# Designing a nanobody against a bacterial Big-1 domain-containing protein

Target, the Big-1 domain-containing protein: MVTVQVRWKGSNQPVKGSRVALGFDGLDRGVTSPQYTDSNGEARFSGSGTGEVYVDGTTRYTGRLDGRIVVYIPGP

Starting nanobody, numbered sequentially along its chain: EVQLVESGGGLVQAGGSLRLSCAASGSISGILIFGWYRQAPGKQRVVVASISQSGKASYSNSVKGRFTISRDNAKNTVYLQMNSLKPEDTAVYYCWLIDAYFRPYWGQGTQVTVSS

Backbone model:
Amino acid sequence: MVTVQVRWKGSNQPVKGSRVALGFDGLDRGVTSPQYTDSNGEARFSGSGTGEVYVDGTTRYTGRLDGRIVVYIPGP
Amino acid sequence: EVQLVESGGGLVQAGGSLRLSCAASGSISGILIFGWYRQAPGKQRVVVASISQSGKASYSNSVKGRFTISRDNAKNTVYLQMNSLKPEDTAVYYCWLIDAYFRPYWGQGTQVTVSS
């Protein structure tokens, strides 16, 4: 289980409606179906491993994909 | 619409080298994953190499140590440097990508022929 929370870098407020996906490492790299963040800025994914978090098509995190991950995007 | 155009294929002697390029053009919303696969006559397509947006590369065991994938994000272009080529590397090589909306795209392919 991976929970990604997206926050605005400036205000530190949760971001609703961001398109989030995970890309797990490997030759046949799987990218999850996108999930849109909820009112708490959160999106949830099954599975675990290593790889990347994409927010609106941009890599915002690289590393272990397990448990809770908080990422920041530029703006308010 | 996204178009992928491969180049750099051809005929080469065993032990030689070849560099493939693939440029993505059109209405590209971003590229998360670039990669190469190949299809030899009468066989299924198999993935050869892939590279993430952050530059992390992965290779099949059959090409590891001989092939190097790289990408130029400013040019939306992926490369495959193929060294120490063997006759069994003979195939049509296709580039592919996953865009920012997780949609896959495939090129039309370029022939690589490695002679003894």

All structures and binding changes here are computed predictions, not measurements.

## 1. Gln53→Phe

How does Gln53→Phe, in the binder's CDR2, alter the interaction?

Prediction: It is greatly diminished. Glutamine hydrogen-bonds to target Thr59 and the backbone of Gly57 and Thr59. Phenylalanine's side chain cannot make these bonds, and the variant has no reliable modelled placement.

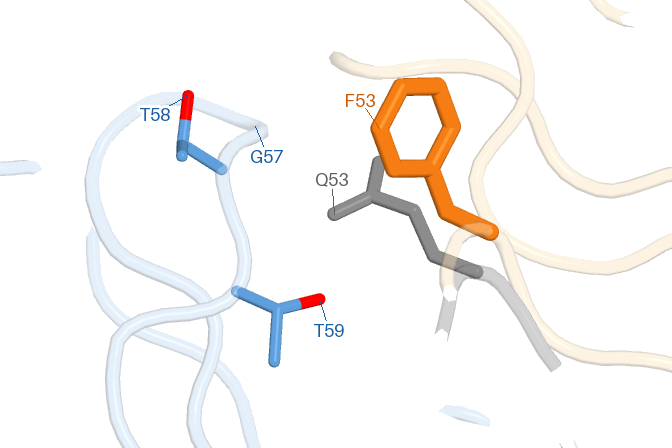
Gln53→Phe near target Gly57, Thr58 and Thr59, with the old side chain gray, the new one orange and target residues blue. Throughout, dashed lines are the polar contacts of just the one model drawn; a bond that most other predictions lack is treated as absent in the text.

## 2. Ser50→Tyr

Does binding survive Ser50→Tyr in CDR2 intact?

Prediction: No, it weakens. Serine hydrogen-bonds to Arg29 and the Leu27 backbone in a target loop. Tyrosine may be too bulky here, though its position is too uncertain to tell.

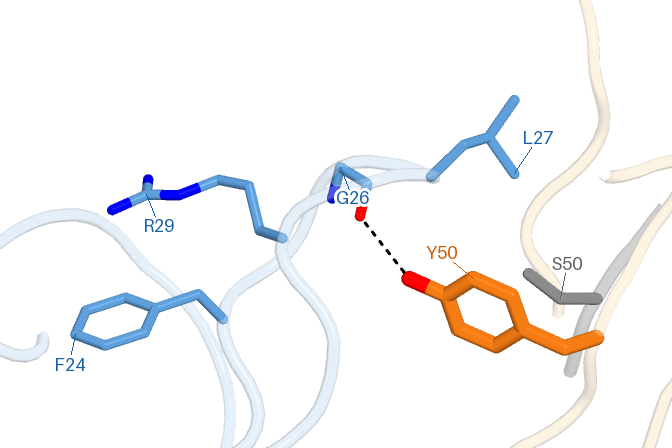
Ser50→Tyr near target Gly26, Leu27 and Arg29.

## 3. Ser58→Val

Does Ser58→Val in CDR2 loosen the binder's hold?

Prediction: No, the hold is about the same. Valine rests against target Leu27 as serine does, although binder Ser50 loses its bond to that residue's backbone. Extra hydrophobicity seems to add little, and the starting design remains the baseline.

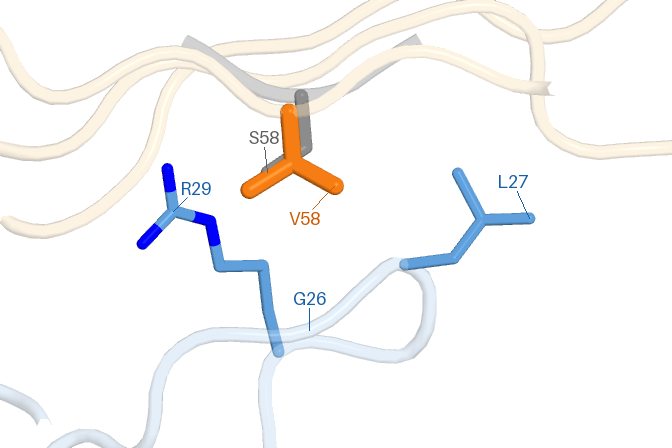
Ser58→Val near target Gly26, Leu27 and Arg29.

## 4. Gln53→Pro

Is binding preserved in the Gln53→Pro variant?

Prediction: No, it is reduced. Proline touches target Tyr54, and binder Ile33 gains contact with target Val31, but glutamine's bonds to target Gly57 and Thr59 disappear. As with phenylalanine, losing the amide is a likely cost.

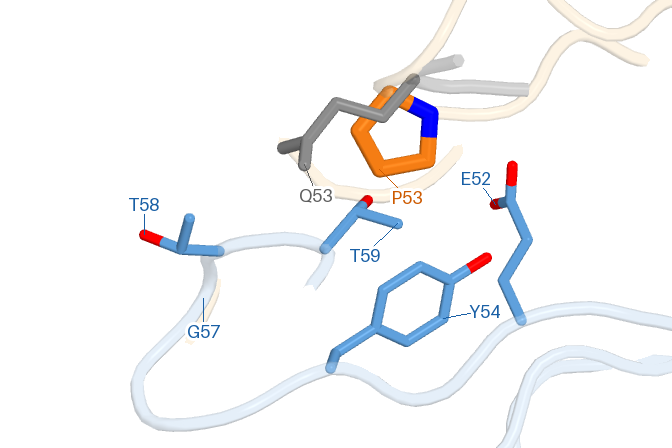
Gln53→Pro near target Tyr54, Gly57 and Thr59.

## 5. Gly30→Asn

Would you expect Gly30→Asn in CDR1 to bind less well than the baseline?

Prediction: No, better binding is expected. Glycine has no lasting target contact, whereas asparagine hydrogen-bonds to target Thr58 and the Gly57 backbone. A side chain that reaches this unused surface probably helps. This variant becomes the baseline.

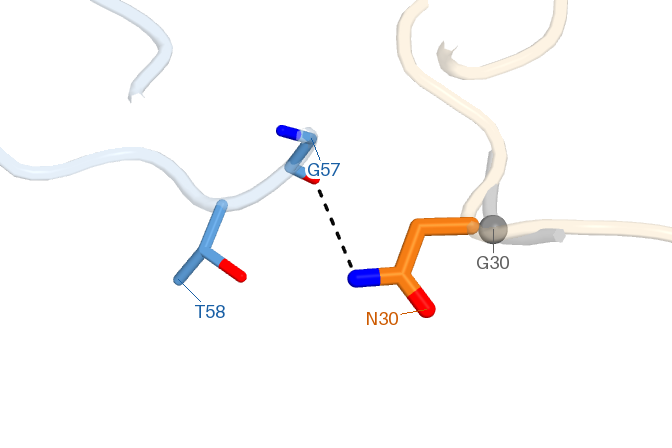
Gly30→Asn near target Gly57 and Thr58.

## 6. Ser54→Glu

Does Ser54→Glu in CDR2 favor or disfavor binding?

Prediction: It disfavors binding. Serine's side chain and backbone hydrogen-bond to Glu52 on a target strand. Glutamate instead lies against target Thr59, and binder Ser52 also loses its bond to Glu52. Repulsion between the carboxylates may contribute.

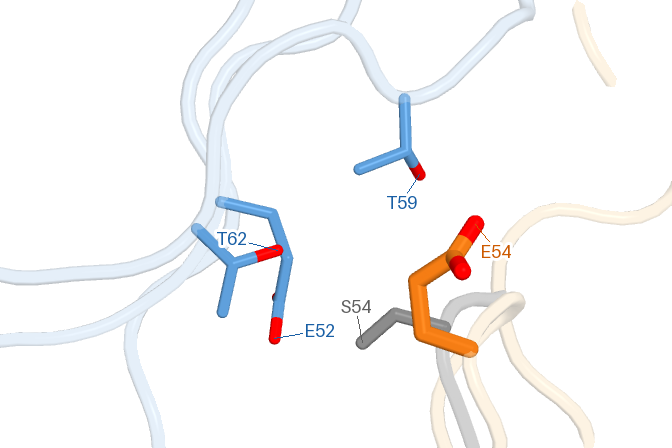
Ser54→Glu near target Glu52, Thr59 and Thr62.

## 7. Ser58→Asp

What does Ser58→Asp do to the interaction?

Prediction: It enhances it. In this baseline, serine touches target Gly26 and Leu27 and hydrogen-bonds to Arg29. Aspartate keeps the packing, bonds to the Gly26 backbone and forms a salt bridge with Arg29. Charge pairing, which valine cannot offer, plausibly explains the gain. The swap joins the baseline.

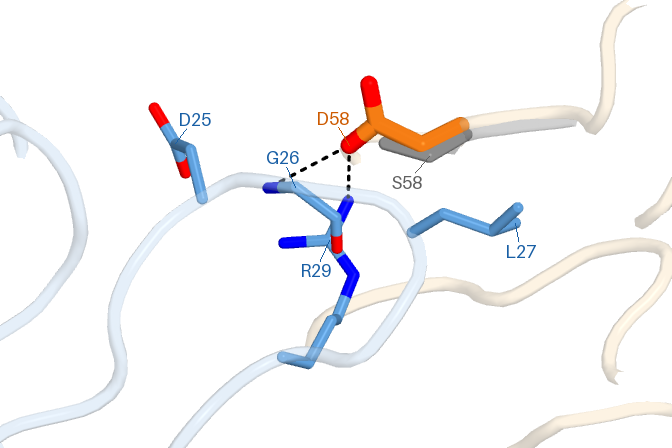
Ser58→Asp near target Gly26, Leu27 and Arg29.

## 8. Asn30→Leu

Does binding come through Asn30→Leu intact?

Prediction: Yes, essentially intact. Leucine replaces the hydrogen bond to the target Gly57 backbone with packing, while binder Ser52 gains contact with target Arg29. Reaching Gly57 may matter more than bonding to it. The baseline keeps asparagine.

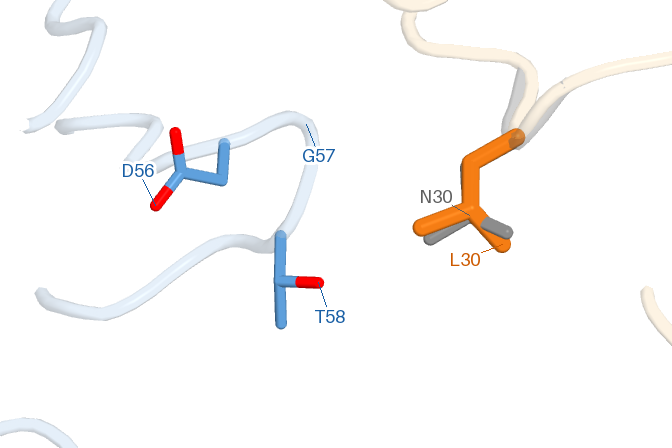
Asn30→Leu near target Asp56, Gly57 and Thr58.

## 9. Ser52→Arg

Does Ser52→Arg in CDR2 reduce the hold on the target?

Prediction: Yes, sharply. Serine hydrogen-bonds to target Glu52. Despite its opposite charge, arginine only lies against Glu52 and bonds to the target Phe24 backbone instead. Binder Ile33 and Ser50 both lose contact with target Arg29, suggesting that the long, positive side chain disturbs its neighbors.

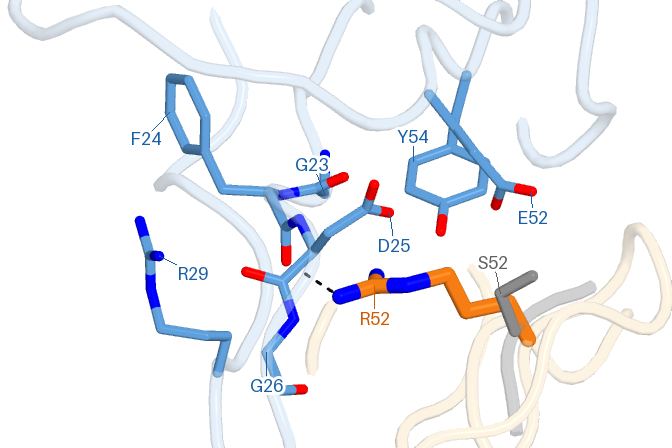
Ser52→Arg near target Phe24, Arg29 and Glu52.

## 10. Ser50→Thr

Does the Ser50→Thr variant preserve binding?

Prediction: Yes, essentially. Threonine retains serine's hydrogen bonds to target Arg29 and the Leu27 backbone. The site seems to accept a small hydroxyl-bearing residue, with room for a methyl group but not tyrosine's ring. Serine stays in the baseline.

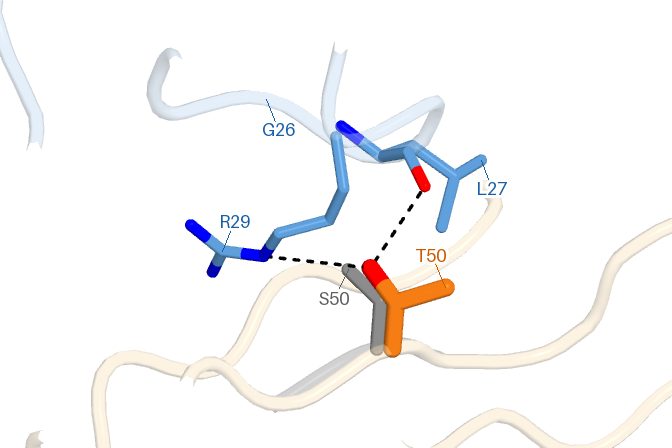
Ser50→Thr near target Gly26, Leu27 and Arg29.

## 11. Ala100→Ser and Pro104→Ser

Would you anticipate weaker binding with Ala100→Ser and Pro104→Ser together in CDR3?

Prediction: No, better binding is anticipated. Ser100 keeps alanine's backbone bond to target Arg19 and adds a side-chain bond. Binder Tyr101 also gains a bond to Arg19, and binder Ile98 meets target Val31. Position 104 makes no steady contact before or after, but neither swap is tested alone, so the credit cannot be divided. Both enter the baseline.

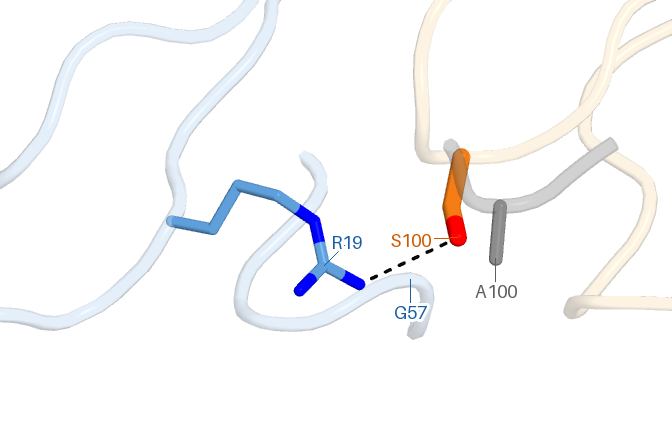
Ala100→Ser near target Arg19 and Gly57.

## 12. Ile33→Phe

Does Ile33→Phe in CDR1 help or hinder binding?

Prediction: It hinders binding. Isoleucine nestles against target Arg29 and Val31. Phenylalanine keeps Arg29 but trades Val31 for Gly23. Binder Ile98 also loses target Val31, and binder Ser100 its side-chain bond to target Arg19, so the ring may shift the surrounding fit.

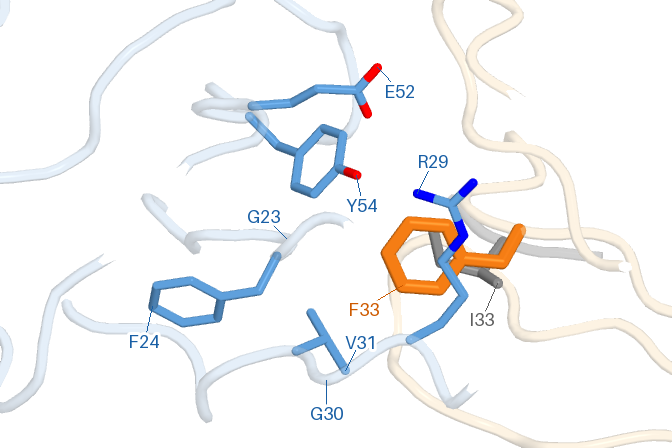
Ile33→Phe near target Gly23, Arg29 and Val31.

## 13. Phe102→Tyr

How does Phe102→Tyr in CDR3 change the interaction?

Prediction: It leaves it largely unaltered. Phenylalanine lies along the target loop from Val31 to Pro34. Tyrosine covers the same stretch except Val31, and its hydroxyl finds no bonding partner. The baseline stands.

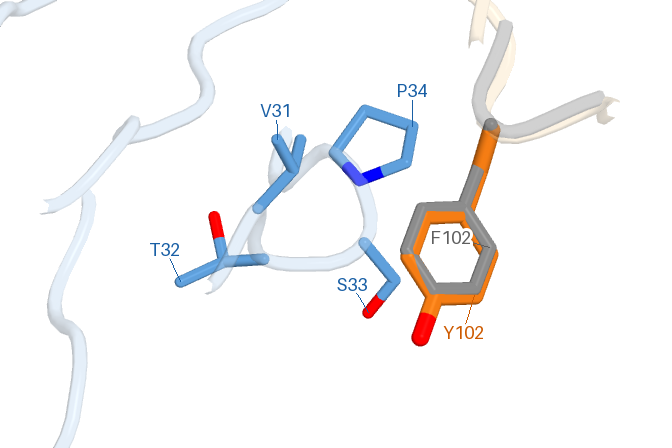
Phe102→Tyr near target Val31, Thr32, Ser33 and Pro34.

## 14. Phe102→Gln

Does binding survive Phe102→Gln?

Prediction: Yes, at about the same strength. Glutamine touches only target Val31, and binder Ser100 and Tyr101 lose side-chain bonds to target Arg19. New CDR1 contacts with target Gly30 and Val31 may compensate. The ring appears dispensable, though the baseline retains it.

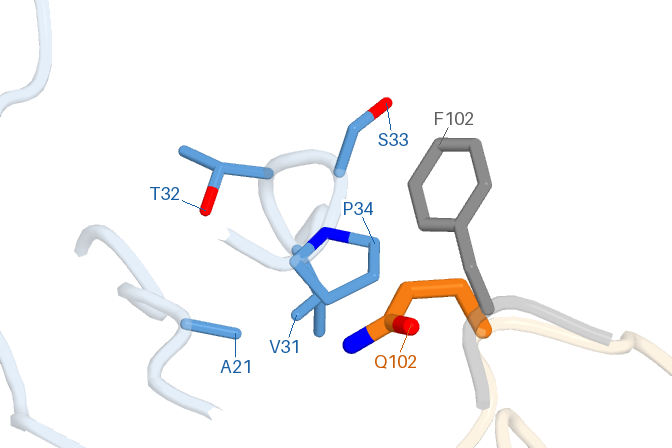
Phe102→Gln near target Val31, Thr32, Ser33 and Pro34.

## 15. Tyr101→Pro and Phe102→Ser

Do Tyr101→Pro and Phe102→Ser together slacken the hold?

Prediction: No, it hardly changes. Pro101 only grazes target Arg19, where tyrosine packs and bonds. Ser102 exchanges the ring's packing for a bond to the target Thr32 backbone, and binder Ser100 gains one to the target Gly57 backbone. These polar contacts may offset the losses. Neither swap is kept.

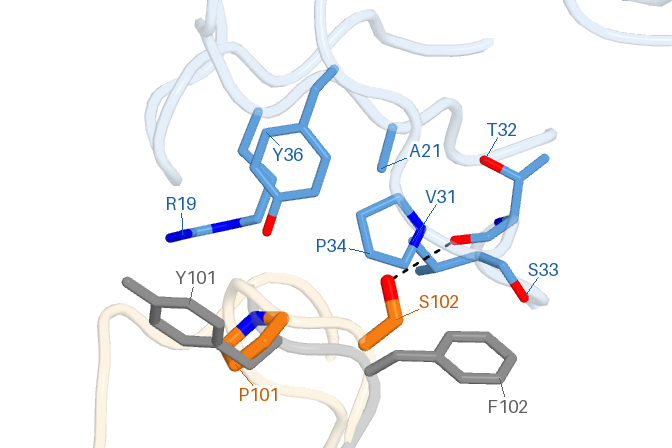
Tyr101→Pro and Phe102→Ser near target Arg19, Thr32 and Pro34.

## 16. Ile33→Tyr

Is binding maintained in the Ile33→Tyr variant?

Prediction: No, it is greatly reduced. Tyrosine keeps isoleucine's contacts with target Arg29 and Val31 and even bonds to target Tyr54. However, binder Ile98 loses target Val31, and binder Ser100 and Tyr101 lose side-chain bonds to target Arg19. As with phenylalanine, bulk may unsettle the interface, though these contacts alone do not explain so large a drop.

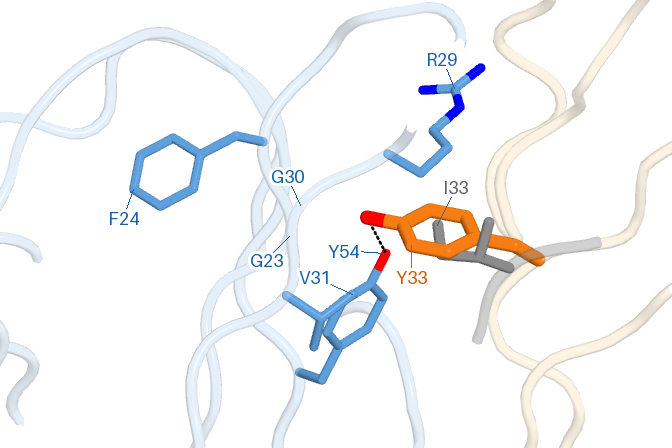
Ile33→Tyr near target Arg29, Val31 and Tyr54.

## 17. Ser54→Asn and Phe102→Leu

Should Ser54→Asn with Phe102→Leu bind less well than the baseline?

Prediction: Yes, much weaker binding is expected. Asn54 abandons target Glu52, touching Thr59 and bonding to Thr62 instead. Leu102 retains most of phenylalanine's packing. Since position 102 tolerates other swaps and Glu54 also loses target Glu52, Asn54 is the likelier cause, although it is not tested alone.

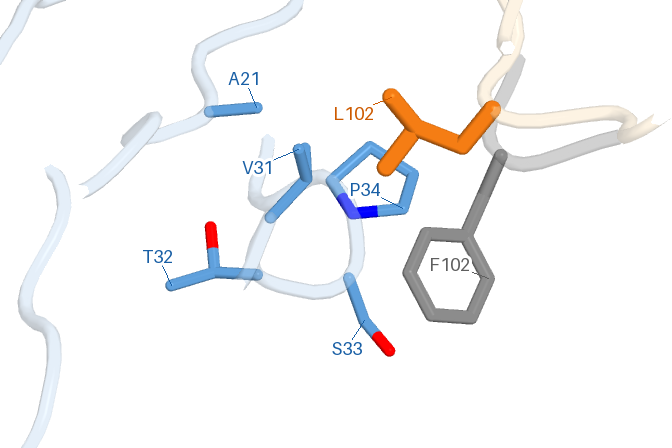
Phe102→Leu near target Val31, Ser33 and Pro34.

## 18. Asn30→Leu and Ser100→Ile

Does combining Asn30→Leu with Ser100→Ile favor or disfavor binding?

Prediction: It disfavors binding. Leu30 merely brushes target Gly57, losing asparagine's bond. Ile100 contacts Gly57 and keeps the backbone bond to target Arg19, but has no hydroxyl to bond with, and binder Tyr101 loses its Arg19 bond too. Leu30 alone is neutral in an earlier baseline, which points tentatively to Ile100 or the combination.

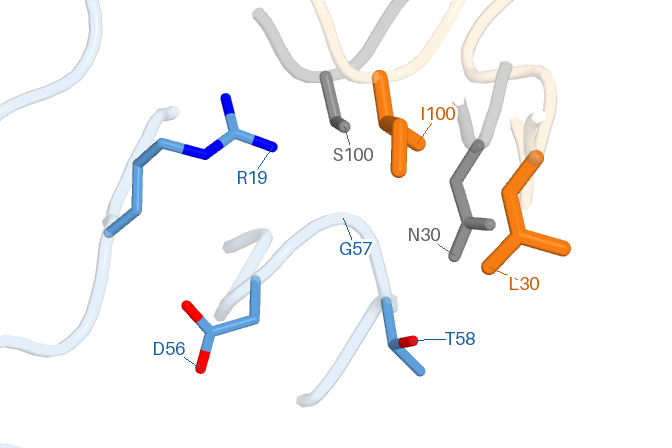
Asn30→Leu and Ser100→Ile near target Arg19, Gly57 and Thr58.

## What this target wants from a binder

The best design carries Gly30→Asn, Ser58→Asp, Ala100→Ser and Pro104→Ser. It has a confidently modelled interface and is predicted to bind far better than the starting nanobody.

Final sequence: EVQLVESGGGLVQAGGSLRLSCAASGSISNILIFGWYRQAPGKQRVVVASISQSGKADYSNSVKGRFTISRDNAKNTVYLQMNSLKPEDTAVYYCWLIDSYFRSYWGQGTQVTVSS

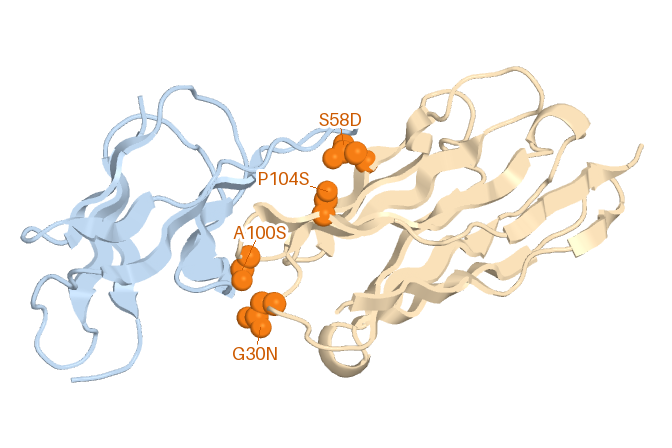
The final complex, with the target pale blue, the binder pale orange and side chains that differ from the start as orange spheres.

The predictions favor a polar CDR2 as the core of the interface. Binder position 50 suits serine or threonine against target Leu27 and Arg29, and position 58 suits aspartate paired with Arg29. Binder Ser52 and Ser54 bond to target Glu52, while binder Gln53 bonds to target Gly57 and Thr59. Binder Lys56, never varied, pairs with target Asp25.

In CDR1, the predictions favor a side chain at 30 that reaches target Gly57, and isoleucine at 33 against target Arg29 and Val31. In CDR3, they favor Ser100 beside target Arg19, together with Ser104, while positions 101 and 102 appear more forgiving.

They argue against aromatic rings at binder positions 33 and 50, longer side chains at 52 and 54, and giving up the amide at 53. A new contact seems worth little if it displaces these hydrogen bonds.